Interface mutations in a minibinder against a bacterial ABC transporter ATPase

The starting design was a helical minibinder of 76 residues, modelled against the ATPase of a bacterial ABC-type multidrug transporter. All structures and binding outcomes here were computed, not measured.

Target: MINIRDLTKLYKERVVVNQLNLQIHQGELFALLGQNGAGKTTTIKMLCGLLSPTEGDATIDGKSIVQNTQAVKQVINISPQETAIAPNLTVYENLLLFSQIYGYEKEKAQQQVYDKMALFGLTPHQHDKAKTLSGGYQRRLSVAMALMSNPKVLFLDEPTLGMDIRARNDVWNILKHLKGHVTIILTSHYLEEIEALADRVGIMHHGQICALGTIQQLISETGKHSLEEVFLEKTEEALL

Starting design: MKYAEALLKAFYLEPTEDFEKEMKALVKKAMKEYGLSKELAEEVAYVLGILYKLYPFIDKESSFEEAAKKYKKIQD

The binder's first helix lay along the target loop around E82 and A84. On helix 3, E43 hydrogen-bonded to target N88, while V47 and L51 covered a hydrophobic patch at target F98 and I101. The following loop placed F57 against target Q74, and helix 4 met target L89, L97 and Q100. Mutated positions below always belong to the binder.

1. With E to L at position 66 and K to Y at position 70, engagement with the target was predicted to be greatly enhanced. L66 gave up a hydrogen bond to target Q100 but rested against both Q100 and L97. Y70 kept the lysine's contacts with those two target residues, including its hydrogen bond, and added E93 and L96. This partly hydrophobic helix face probably suited leucine and a ring better than two charges. The variant became the current lead.

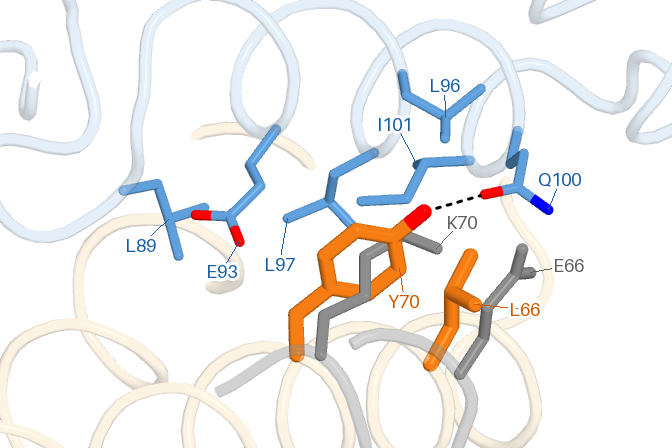
E to L at position 66 and K to Y at position 70 near target E93, L96, L97 and Q100, with old side chains gray, new ones orange and target residues blue. The close-ups each come from a single predicted structure, whose polar contacts are dashed; some don't hold up in repeat predictions, and the text doesn't count them.

2. Calculations indicated that E to L at position 43 with Y to W at position 55 strongly disfavored complex formation. Leucine could not replace the glutamate's hydrogen bonds to the backbone and side chain of target N88. W55 touched more of the target, including I76 and I78, but lost the hydrogen bond to N77. The extra surface apparently did not repay the lost polar contacts.

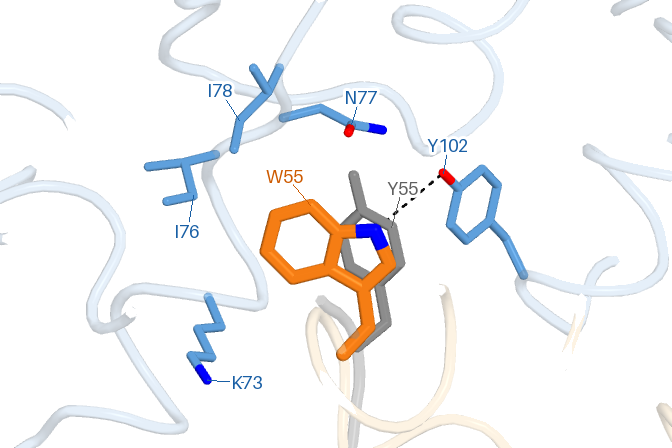
Y to W at position 55, with target K73, I76, N77, I78 and Y102.

3. In the variant with Y to N at position 12 and Y to S at position 55, predicted binding was stronger than in the current lead. N12 left target T41 but stayed against K45 and added a backbone hydrogen bond to it. S55 lost target N77 and only grazed Y102, which binder L51 now reached. Neither tyrosine seemed essential, and both mutations were carried forward.

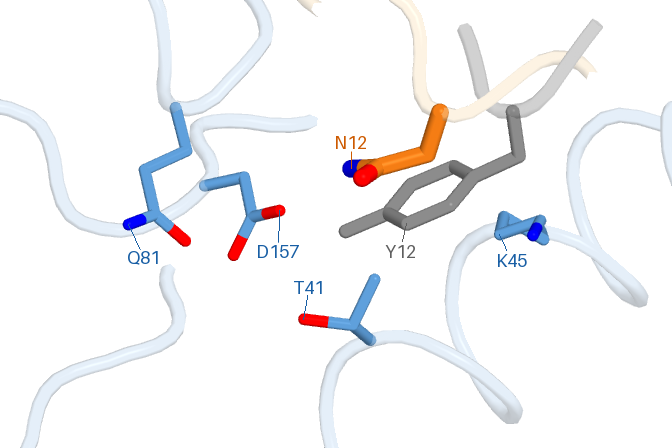
Y to N at position 12, with target T41, K45, Q81 and D157.

4. The binder carrying F to T at position 57 and Y to T at position 71 fell far short of the current lead in modelled binding. F57 had lain against target K73, Q74 and Y102, and Y71 against target L89. The variant could not be placed reliably, so lost aromatic packing is only a plausible explanation.

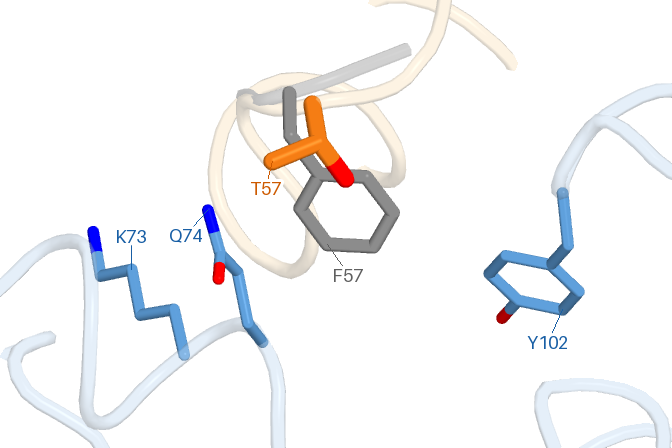
F to T at position 57, with target K73, Q74 and Y102.

5. When the binder took on F to P at position 57 and L to E at position 66, its predicted engagement was badly impaired. P57 made no lasting contact, and E66 merely brushed the target surface around L97 and Q100 that leucine had covered. Both mutations removed nonpolar packing, so either could have contributed.

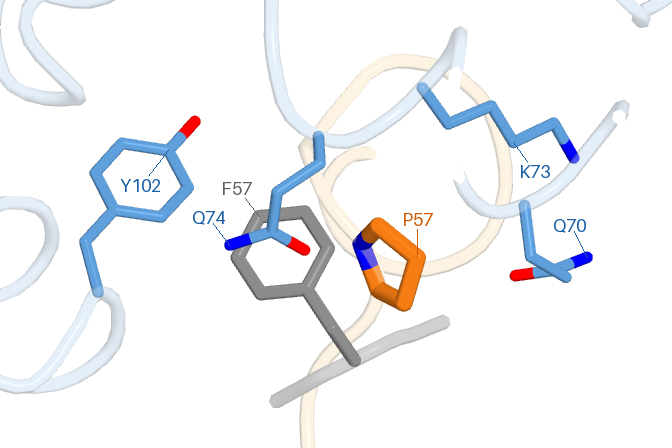
F to P at position 57, with target Q70, K73, Q74 and Y102.

6. By calculation, E to A at position 43 with F to P at position 57 heavily disfavored the complex. This time proline held on to target K73 and Q74, though not Y102. Alanine, short and nonpolar, lost the whole grip on target A86, P87 and N88, and binder L40 also came away from N88.

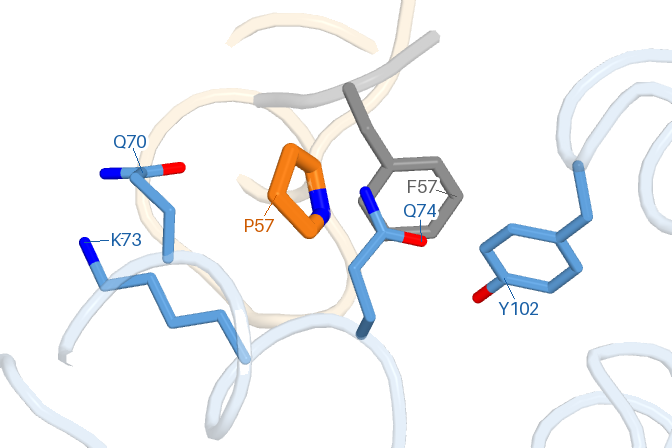
F to P at position 57, beside target Q70, K73, Q74 and Y102.

7. With E to H at position 43 and S to W at position 63, the modelled association was much weaker than in the current lead. No trustworthy pose emerged. Histidine may have failed to reproduce the hydrogen bonds to target N88, or tryptophan may have been too large where serine had touched target I101.

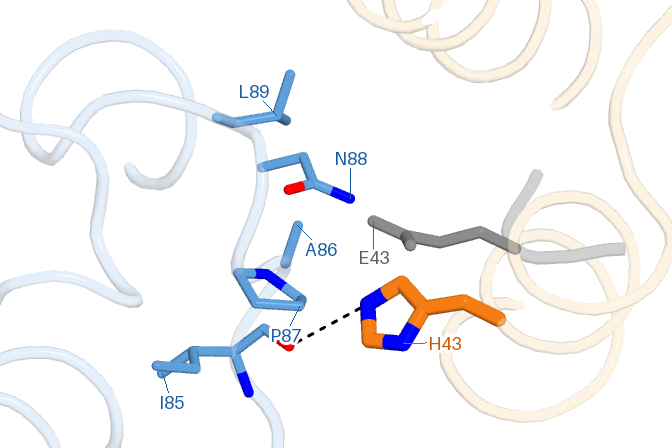
E to H at position 43, with the target loop from I85 to L89.

8. A version carrying L to K at position 51 and L to V at position 66 greatly underperformed the current lead in predicted binding. L51 had touched target F98, I101 and Y102, whereas lysine kept only I101. The shorter V66 lost target L97. A charge on the hydrophobic patch and reduced reach from helix 4 were both likely costs.

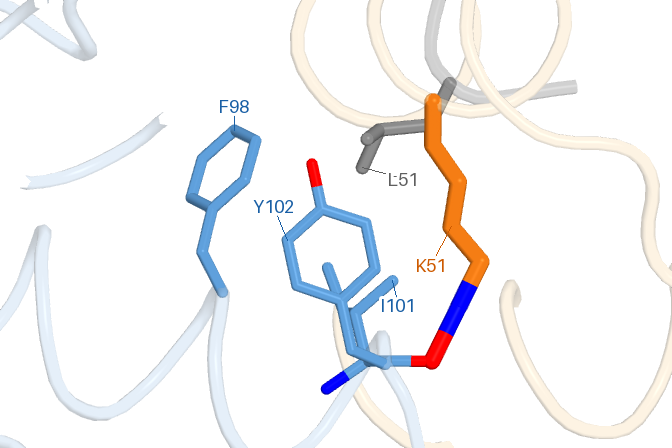
L to K at position 51, with target F98, I101 and Y102.

9. Given A to K at position 6 and L to W at position 51, engagement was expected to suffer severely. Position 6 stayed marginal, skimming target T83 instead of E82. W51 retained only target F98, and binder S63 lost target I101. Tryptophan is hydrophobic too, which suggests that shape also mattered here.

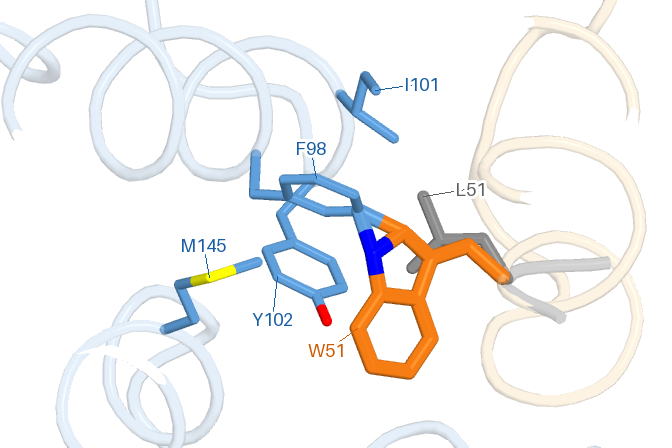
L to W at position 51, with target F98, I101, Y102 and M145.

10. The calculations showed E to Y at position 43 with F to Q at position 57 strongly disfavoring complex formation. Y43 hydrogen-bonded to the backbone of target I85 and A86 instead of to N88, while Q57 kept only target Q74. The new hydrogen bonds apparently could not offset the combined losses.

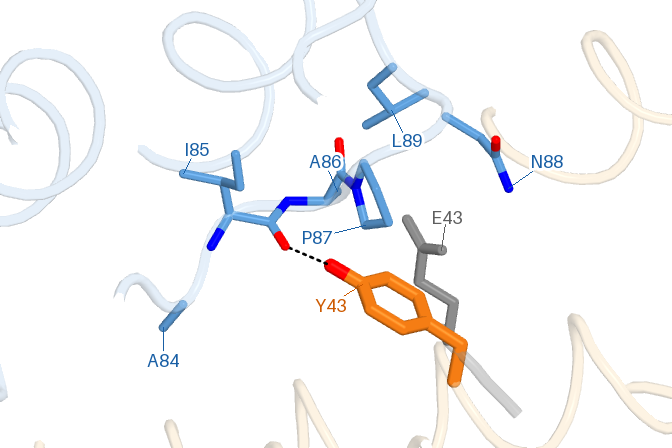
E to Y at position 43, with the target loop from A84 to L89.

11. In the variant with L to N at position 48 and L to M at position 66, computed binding was weaker than in the current lead. N48 lost a faint touch on target I101, while M66 kept target L97 and Q100 and added I101. These contacts do not readily explain the decline.

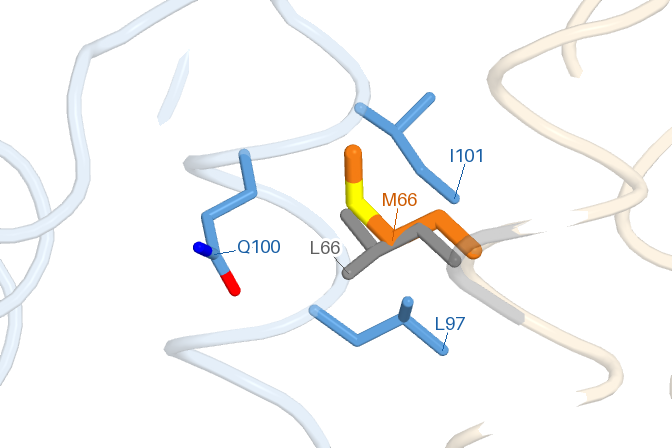
L to M at position 66, with target L97, Q100 and I101.

12. The binder carrying F to P at position 57 and I to F at position 58 was predicted to underperform the current lead. Proline lost the ring's contacts, and F58 only grazed target I101, where isoleucine had packed. The drop was milder than in steps 5 and 6, hinting that the proline's partners there had costs of their own.

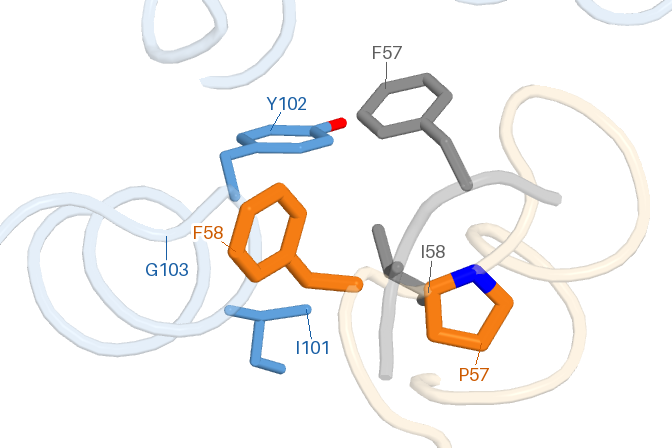
F to P at position 57 and I to F at position 58 near target I101, Y102 and G103, with the old binder laid onto the new pose.

13. With E to I at position 43 and Y to I at position 71, modelled engagement was sharply impaired. I71 kept target L89 and even added L97, but I43 touched only target A86. Binder E39 picked up a hydrogen bond to target N88 without rescuing the design.

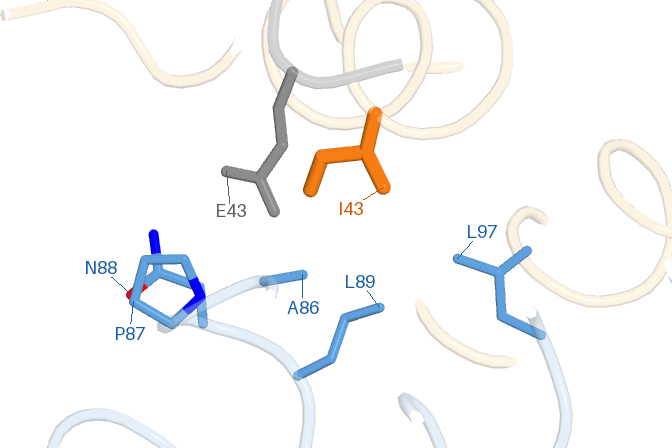
E to I at position 43, with target A86, P87, N88, L89 and L97.

14. Calculations indicated that E to Q at position 39 with E to N at position 43 strongly disfavored the complex. Position 39 hardly touched target N88 before or after. Asparagine at 43, though polar, lost the hydrogen bonds to that residue, suggesting that the glutamate's length or charge mattered.

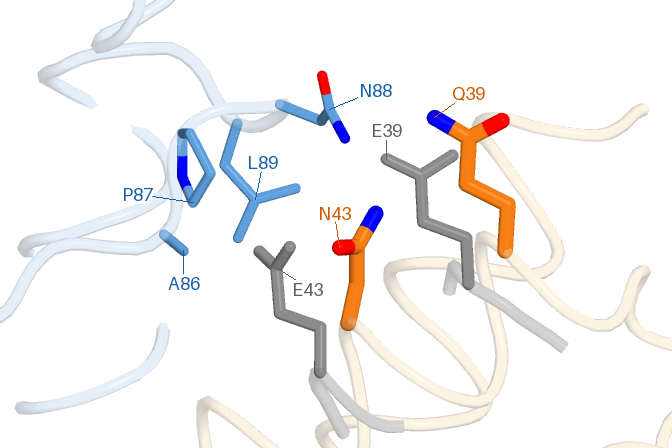
E to Q at position 39 and E to N at position 43, with target A86 through L89.

15. In the variant with E to A at position 43 and L to Y at position 51, predicted binding was far weaker than in the current lead. There was no dependable pose to interpret. Presumably alanine forfeited the hydrogen bonds to target N88, and tyrosine may have fitted poorly by target F98.

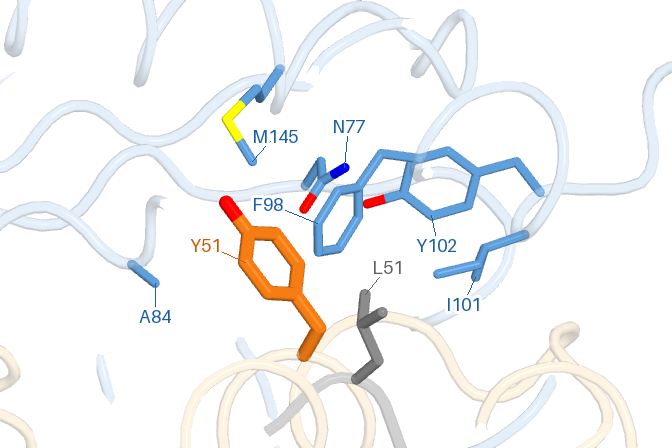
L to Y at position 51, with target residues including F98, I101 and Y102.

16. The binder carrying E to Q at position 43 and Y to I at position 71 trailed the current lead badly in computed binding. Q43 still hydrogen-bonded to the side chain of target N88 but no longer to its backbone, perhaps because that takes a carboxylate. I71 kept target L89, but binder L66 and A67 both lost target L97, so helix 4 may have shared the blame.

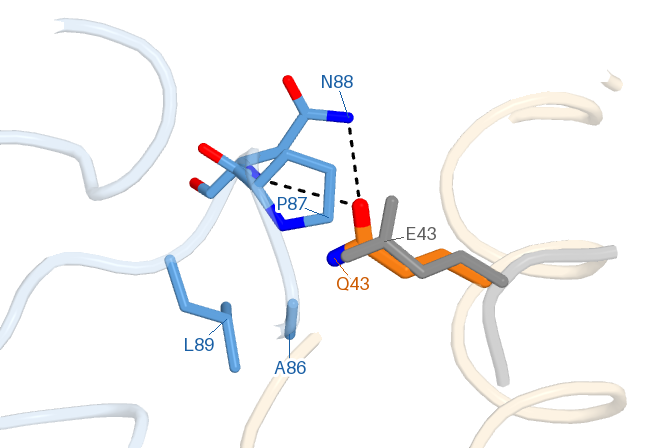
E to Q at position 43, with target A86, P87, N88 and L89.

17. When the binder took on L to Q at position 13 and K to L at position 53, its predicted engagement was enhanced. Q13 only skimmed target K45 and L50, where leucine had rested on L50. Position 53 kept its backbone hydrogen bond to target K73, and binder I50 gained contact with target A84. These small shifts leave the gain largely unexplained. Both mutations were kept.

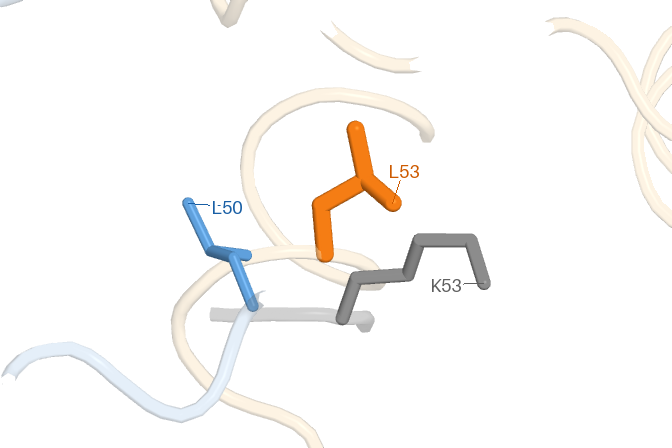
K to L at position 53, with target L50.

The best design combined steps 1, 3 and 17, and was predicted to bind far better than the start, with a confidently modelled interface.

Final design: MKYAEALLKAFNQEPTEDFEKEMKALVKKAMKEYGLSKELAEEVAYVLGILYLLSPFIDKESSFELAAKYYKKIQD

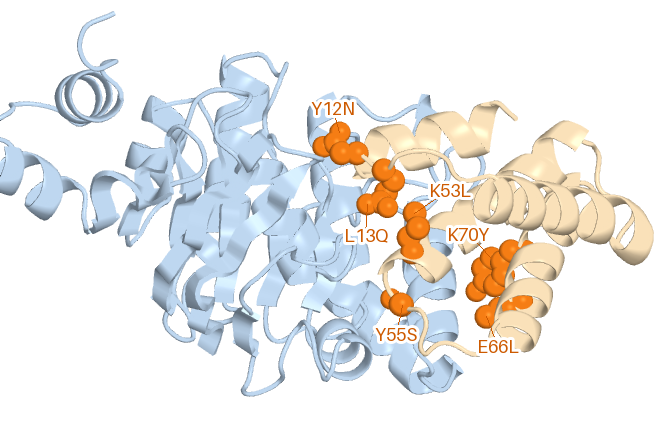
The final complex, with the target pale blue, the binder pale orange and side chains that differ from the start as orange spheres.

Because mutations came in pairs, the preferences at single positions are inferences. Most consistently, the predictions favored glutamate at binder position 43, hydrogen-bonded to both the backbone and side chain of target N88. They also favored leucine at 51 against target F98, I101 and Y102, phenylalanine at 57 by target K73 and Q74, and isoleucine at 58 on target I101. On helix 4, they preferred L66 and Y70 over the target face around L97 and Q100, with Y71 on target L89. Smaller polar residues served well at 12 and 55.

The predictions argued against replacing binder E43, even with glutamine, putting a charge or a bulky ring at 51, removing the ring at 57, or returning a charge to 66. What they favored overall was one precise polar anchor beside well-fitted hydrophobic side chains.